Substitutions in a minibinder against a SiaC family protein

The target is a SiaC family regulatory phosphoprotein domain-containing protein from Salinivirgaceae, possibly a single domain of it.

Target sequence: MQTLHIDGTKVSPEVELNPKEGIFYFRGTSMSEDAVGFYMPIIDWLKAYAEKPNPKTHVTFHLTYFNTASSKLLWEIMILLQEIYKGGHDVKIDWVFQDEDEDMEEAGEIYAERMDIPVNLIINED

Starting binder: MEVRISEEEFDELDDIMFNADAEEALIAFSSFYYEYFGDDDLDFDQLFRLFYEDDGDFYLRIRRP

Here is the predicted structure of the unmutated complex.
Amino acid sequence: MQTLHIDGTKVSPEVELNPKEGIFYFRGTSMSEDAVGFYMPIIDWLKAYAEKPNPKTHVTFHLTYFNTASSKLLWEIMILLQEIYKGGHDVKIDWVFQDEDEDMEEAGEIYAERMDIPVNLIINED
Amino acid sequence: MEVRISEEEFDELDDIMFNADAEEALIAFSSFYYEYFGDDDLDFDQLFRLFYEDDGDFYLRIRRP
């Protein structure tokens, strides 16, 4: 399956979804006015990937901020990852947040509470 | 920053967040934002909100500079 890569901008994260290399990440800030438009291609890609996923899918979320609309689209992504996990494939999530960013830490906890996927909450101290 | 909300409001937001489609959810979130945090001056795209329960109380969280 083809790699999906999206360059980051001031208002949208960098995304790499690369099954060949086993690299899956979202990095940056997500506050686009058109969150549906930004995330729908990613969701469509993940739906196709879920039909024949890798044995292991390790996804990293390193978001410094995301708006309310993004939070809903990120949950749709979590649902797709949960379906892959429940289909018997190994899925792990690293949720990376800045030291002292209690809101971002709690956001990761809220998503994790609603899933069976192992979520590793990682403090980025840089 | 956070404001207290009712259990009924929390249950509605929770159902919308985790079970409704994205367009329906965004409309509902916008309605809750304006009801609790004010007027049409809020830039919805720059707000971070998650709602949660803590020790039997329910909250709507907002993140602003």

Nothing here is measured in a binding experiment; every structure and outcome is a computed prediction.

Step 1. M17F, D43V and Q46Y together improve predicted binding. In the binder's first helix, F17 keeps methionine's packing against target S71 and K72 and its backbone hydrogen bond with K72, and also reaches W75 and Y111, plausible partners for an aromatic ring. In a binder loop, V43 grazes target N67 where aspartate had no steady contact, and the backbone hydrogen bond at position 46 moves from target Y65 to T68. The gain cannot be assigned to one substitution. All three enter the template, the best design so far.

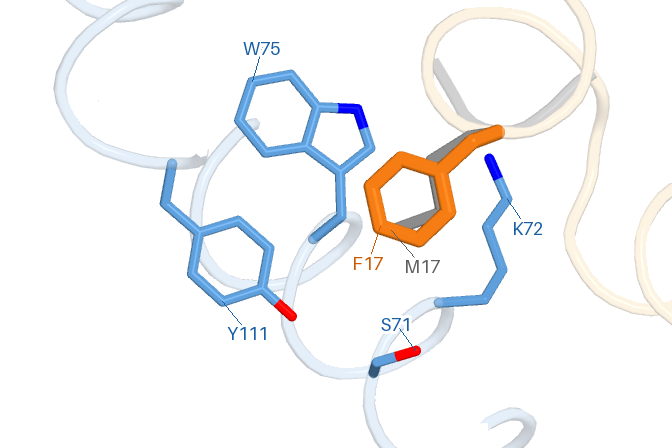
M17F beside target S71, K72, W75 and Y111, with the old side chain gray, the new one orange and target residues blue. Here and below, any dashes link polar atoms that lie close in one sampled model; the discussion ignores those that don't recur across predictions.

Step 2. Reverting with Y46Q leaves predicted binding essentially unchanged. The backbone hydrogen bond returns from target T68 to Y65, and binder F44, D45 and L47 pick up contacts with target N67 and T68. The tyrosine therefore seems unnecessary for the gain in step 1, though the template keeps it.

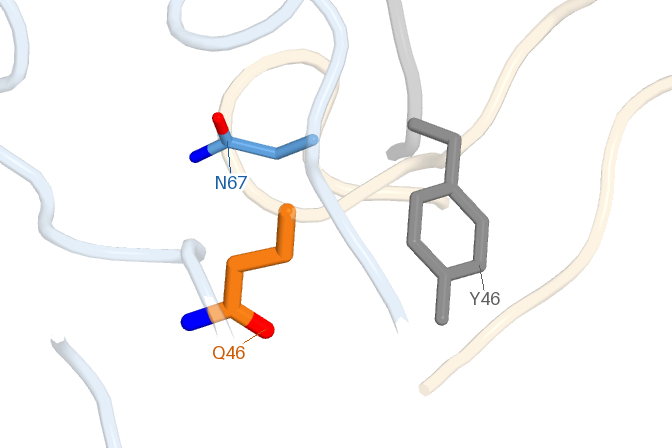
Y46Q near target N67, with the old binder overlaid on the new pose.

Step 3. L47M brings a large predicted gain. Leucine, in the binder's second strand, offered only a backbone hydrogen bond with target T68. Methionine makes one with Y65 instead and packs against Y65, F66, D103 and M104, while binder F18 gains contact with target I110. A flexible, unbranched side chain probably fits this partly hydrophobic patch more easily. M47 joins the template.

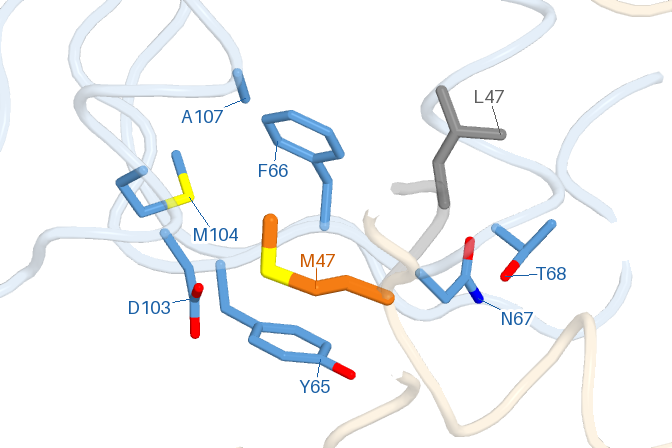
L47M among target Y65, F66, N67, T68, D103, M104 and A107.

Step 4. With F18H, M47Q and R64K, the design is a much poorer predicted binder. The complex cannot be modelled with confidence, so there are no new contacts to read. In the template, F18 in the first helix lies against target W75, I110 and R114, M47 covers the patch around target F66, and loop residue R64 only brushes target Y65. Making two hydrophobic contacts polar is a likely cause, although the substitutions are not separated. None is kept.

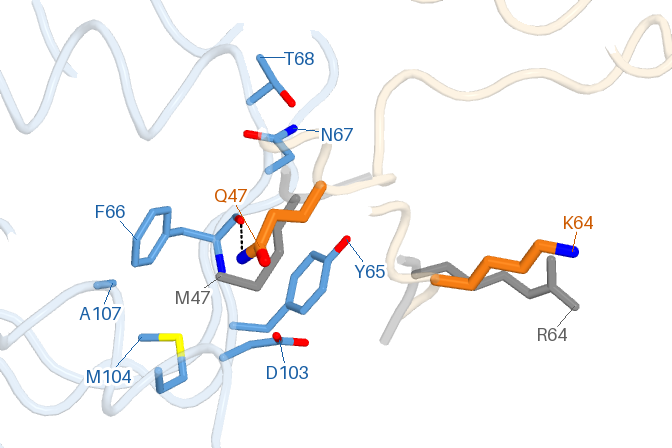
M47Q and R64K, with target Y65, F66, D103, M104 and nearby residues.

Step 5. A22I, Y33S and V43H reduce predicted binding. In the binder's second helix, the bulkier I22 touches target L73 and E76, where alanine touched K72 and L73. S33 loses the tyrosine's hydrogen bond and packing with target T68. H43 preserves valine's packing on T68 and its backbone pairing with T68 and A69, which makes the two helix substitutions the likelier causes. The template stands.

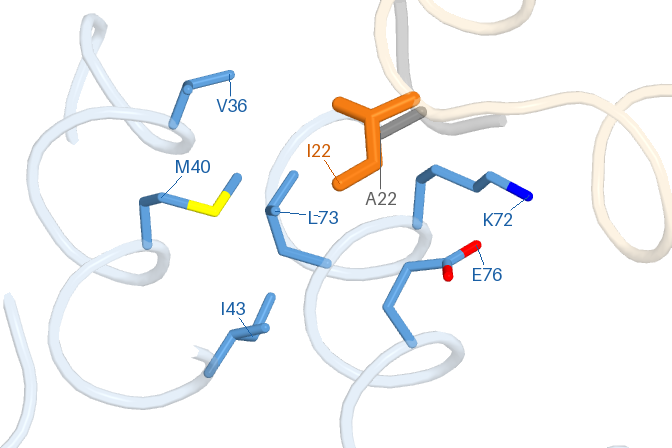
A22I with target V36, M40, I43, K72, L73 and E76.

Step 6. F17L gives a large predicted loss. Leucine only skims target T68, S71 and K72, giving up the ring's packing on W75 and Y111. Binder F18 reaches target Y111 and other contacts form, but binder L26 and Y33 lose their hold on target A69 and T68. Hydrophobicity alone appears insufficient at position 17, and F17 stays.

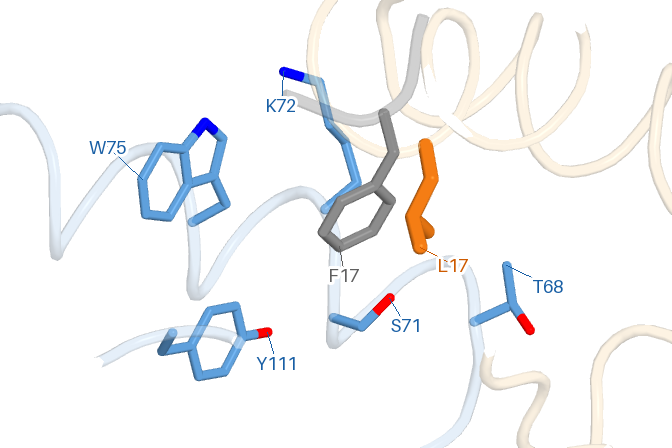
F17L with target T68, S71, K72, W75 and Y111.

Step 7. After F44Y, predicted binding is about the same. Either ring at this loop position packs against target E33 and A69, and the backbone hydrogen bond with N67 persists. The hydroxyl seems to be tolerated without finding a partner. The template retains F44.

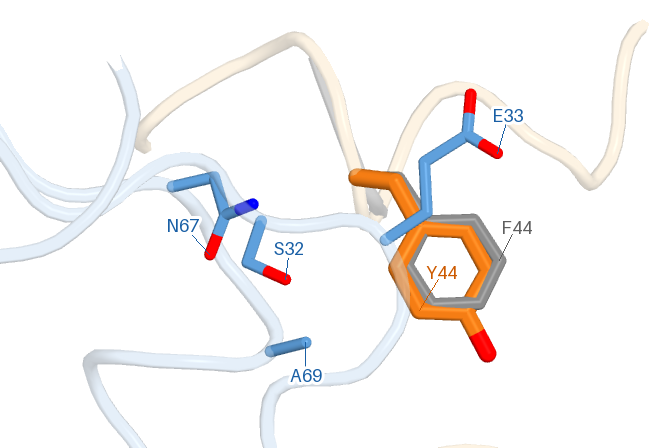
F44Y beside target S32, E33, N67 and A69.

Step 8. R63A makes a far poorer predicted binder. From the binder's third strand, arginine forms salt bridges with target D101 and D103. Alanine still touches D103 and keeps the backbone hydrogen bond with Y65, but it has no charge to offer the aspartates, which probably explains the loss. Contacts also shift farther away, with binder F17 leaving target W75 and F18 leaving I110. R63 remains.

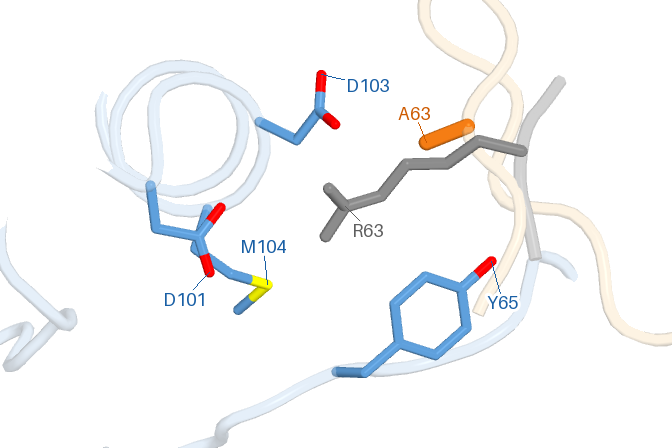
R63A with target Y65, D101, D103 and M104.

Step 9. For R63H, the result is a large predicted loss. No reliable pose emerges. Histidine is shorter than arginine and mostly uncharged at neutral pH, so it is unlikely to bridge target D101 and D103. Together with alanine, it points to a need for a long, positive side chain, and the template keeps arginine.

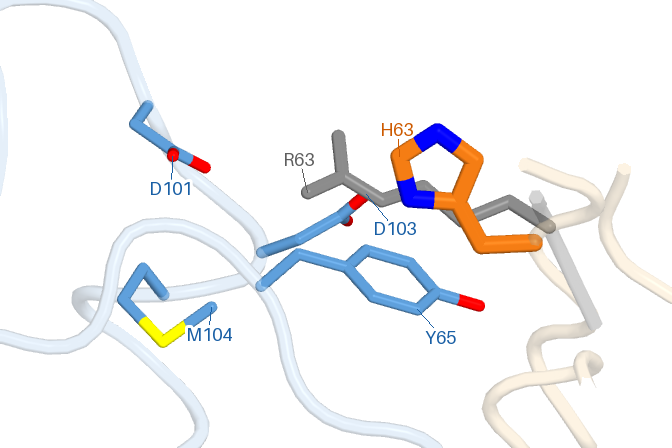
R63H with target Y65, D101, D103 and M104.

Step 10. Combining F18N, Y46I and R63H sharply reduces predicted binding. The binder's placement is uncertain. Asparagine removes the ring that lay on target W75, I110 and R114, and isoleucine replaces a residue whose backbone pairs with target T68. Since R63H does comparable damage alone, little can be learned about the other two. All are discarded.

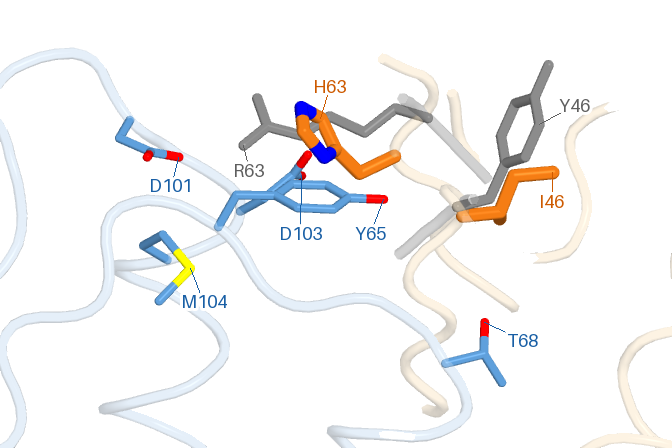
R63H and Y46I, with target Y65, T68, D101, D103 and M104.

Step 11. A20G has no appreciable effect on predicted binding. This residue, in the loop between the binder's first two helices, meets target K72 through a backbone hydrogen bond that glycine also makes. The methyl group appears dispensable, and A20 stays in the template.

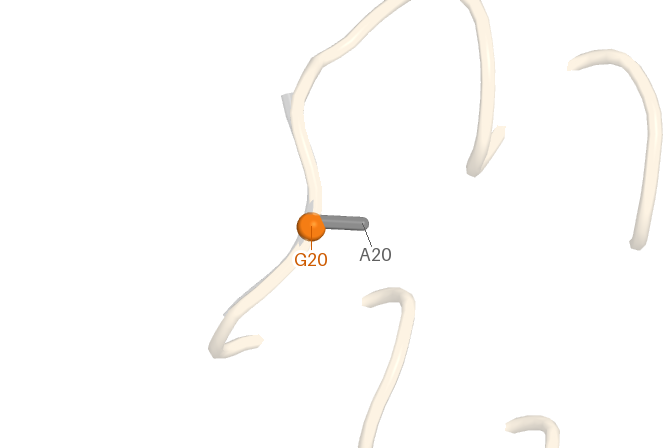
A20G, with no target residue close enough to be drawn.

Step 12. F48S causes a large predicted loss. Phenylalanine in the second strand packs against target T68, whereas the small, polar serine has no steady target contact. That lost packing may be only part of the reason, as the ring could also support the binder's own fold. F48 is retained.

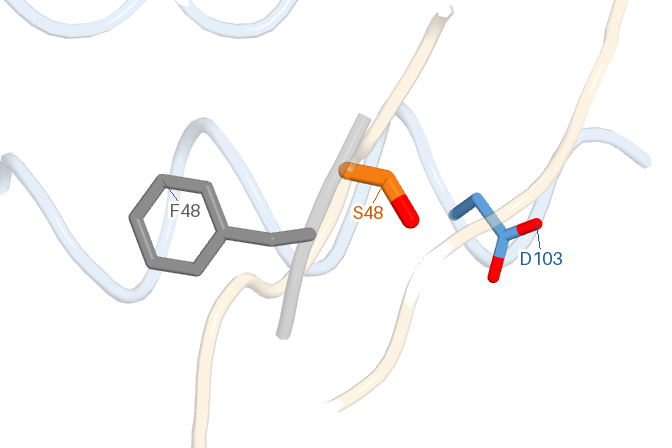
F48S near target D103, with the old binder overlaid on the new pose.

Step 13. F17Q leaves the design a much poorer predicted binder. The model finds no convincing pose. A polar amide is presumably a weak replacement for the ring that spans target S71, K72, W75 and Y111. Read alongside leucine, this suggests that the site favors a broad aromatic face. The template is unaltered.

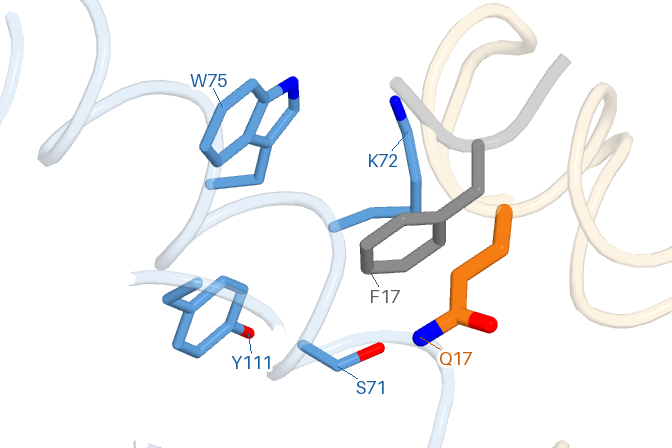
F17Q with target S71, K72, W75 and Y111.

Step 14. Under F44M, Y46H and F48M, predicted binding is greatly reduced. M44 and H46 make only glancing contacts around target N67, losing the packing on E33 and the backbone pairing with T68, respectively. M48 moves from target T68 to F66, D103 and M104, the patch that M47 occupies in the template. Binder Y33 and V43 also lose hydrogen bonds with T68. The loop and strand seem to slip out of register, with no single substitution identifiable as the cause, and none is carried forward.

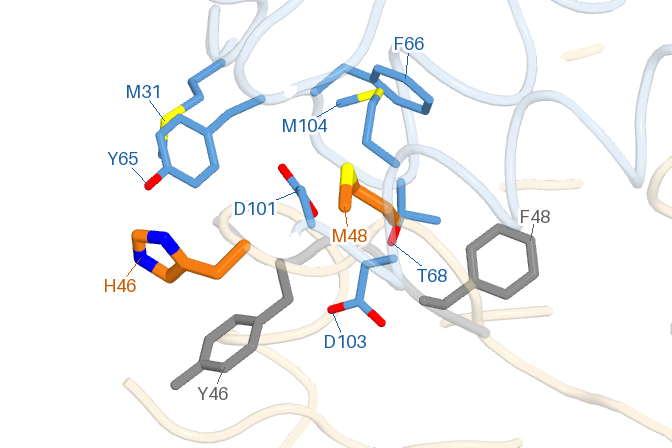
F48M and Y46H, with target Y65, F66, T68, D103, M104 and nearby residues.

Step 15. R61Y produces a large predicted loss. In the third strand, a salt bridge with target D103 gives way to a neutral hydrogen bond and packing on the same residue. Binder F17 also loses target W75, and F29 its packing on T68. Positive charge probably suits this acidic spot better than a ring does. The template keeps R61.

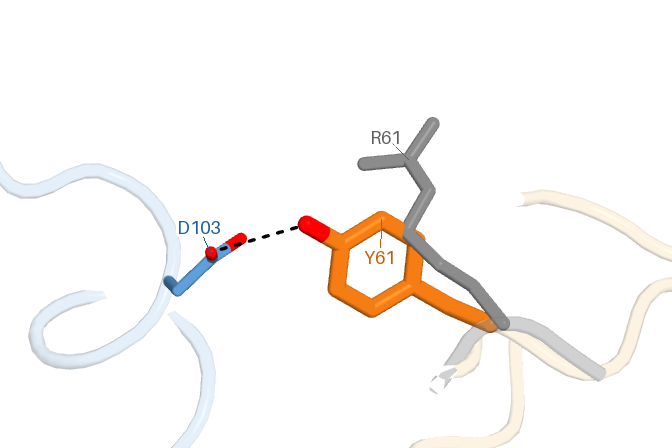
R61Y beside target D103.

Step 16. With D21R, predicted binding falls steeply. Both residues at this loop position make only marginal contact with target K72, so local contacts do not explain the result. Reversing the charge near a lysine may matter. Elsewhere, binder R49 and R61 gain contacts, while Y33 and V43 lose hydrogen bonds with target T68. D21 stays.

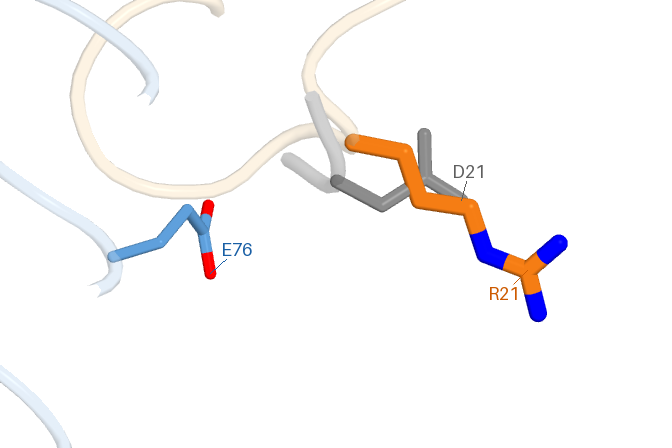
D21R near target E76.

Step 17. L26I yields a better predicted binder. Leucine and isoleucine both pack against target A69 from the binder's second helix, so the contacts show no clear reason for the gain. The different branching may give a closer fit. I26 enters the template.

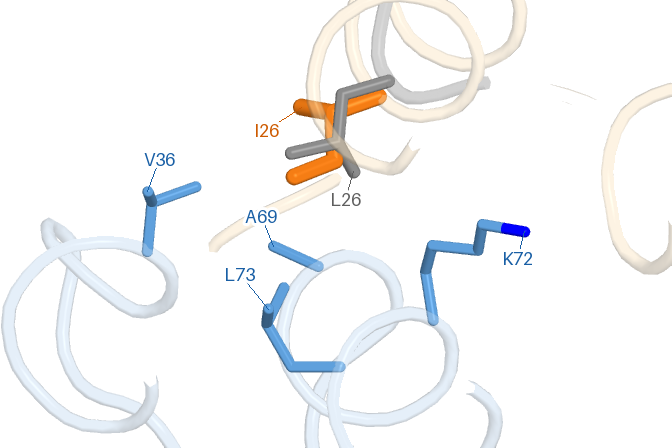
L26I with target V36, A69, K72 and L73.

Step 18. I16T results in a large predicted loss. Both residues, in the first helix, scarcely reach target K72, so direct contact does not account for it. A smaller, polar side chain may disturb the binder's own packing. Consistent with a shifted pose, binder F18 loses target I110 and Y33 loses T68, while D45, F48 and R49 find new contacts. I16 is kept.

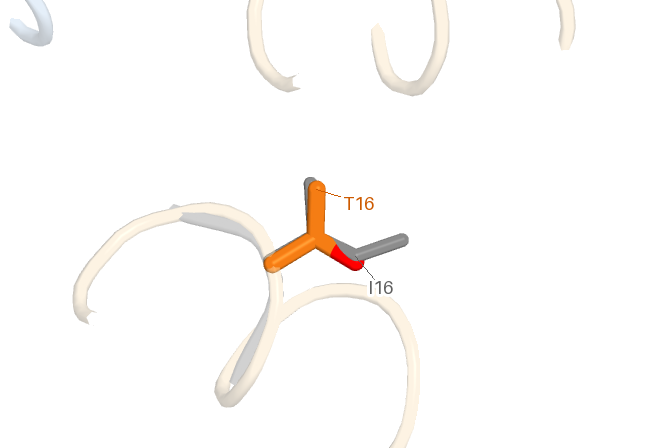
I16T, with no target residue close enough to be drawn.

The best design is the template from step 17, carrying M17F, L26I, D43V, Q46Y and L47M. It is a far better predicted binder than the starting design, and its interface is modelled with confidence.

Final binder: MEVRISEEEFDELDDIFFNADAEEAIIAFSSFYYEYFGDDDLVFDYMFRLFYEDDGDFYLRIRRP

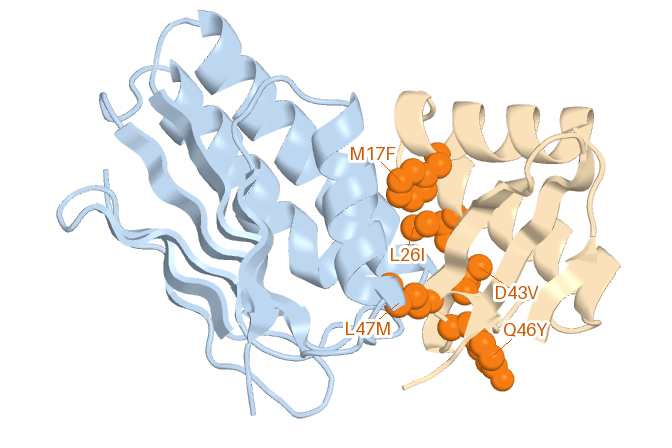
The whole final complex, with the target pale blue, the binder pale orange and side chains that differ from the start as orange spheres.

Against this target, the predictions favor an aromatic ring at binder position 17, reaching target W75 and Y111, and methionine at 47, lying on target Y65, F66, D103 and M104. They favor arginine at 63 to pair with target D101 and D103. Arginine also beats tyrosine at 61, although its salt bridge is not among the final design's contacts. Around target T68 and A69, the preferred arrangement has isoleucine at binder position 26, phenylalanine at 48, and backbone pairing from loop residues 43 and 46. Binder F18 and Y33 also look worth keeping, though they are only ever changed alongside other residues.

The predictions tolerate glycine at binder position 20, tyrosine at 44 and glutamine at 46. They disfavor smaller or polar replacements for the rings at 17 and 48, and neutral residues in place of the arginines facing the target's aspartates. I16T and D21R are also best avoided, as both bring large predicted losses from positions that hardly meet the target.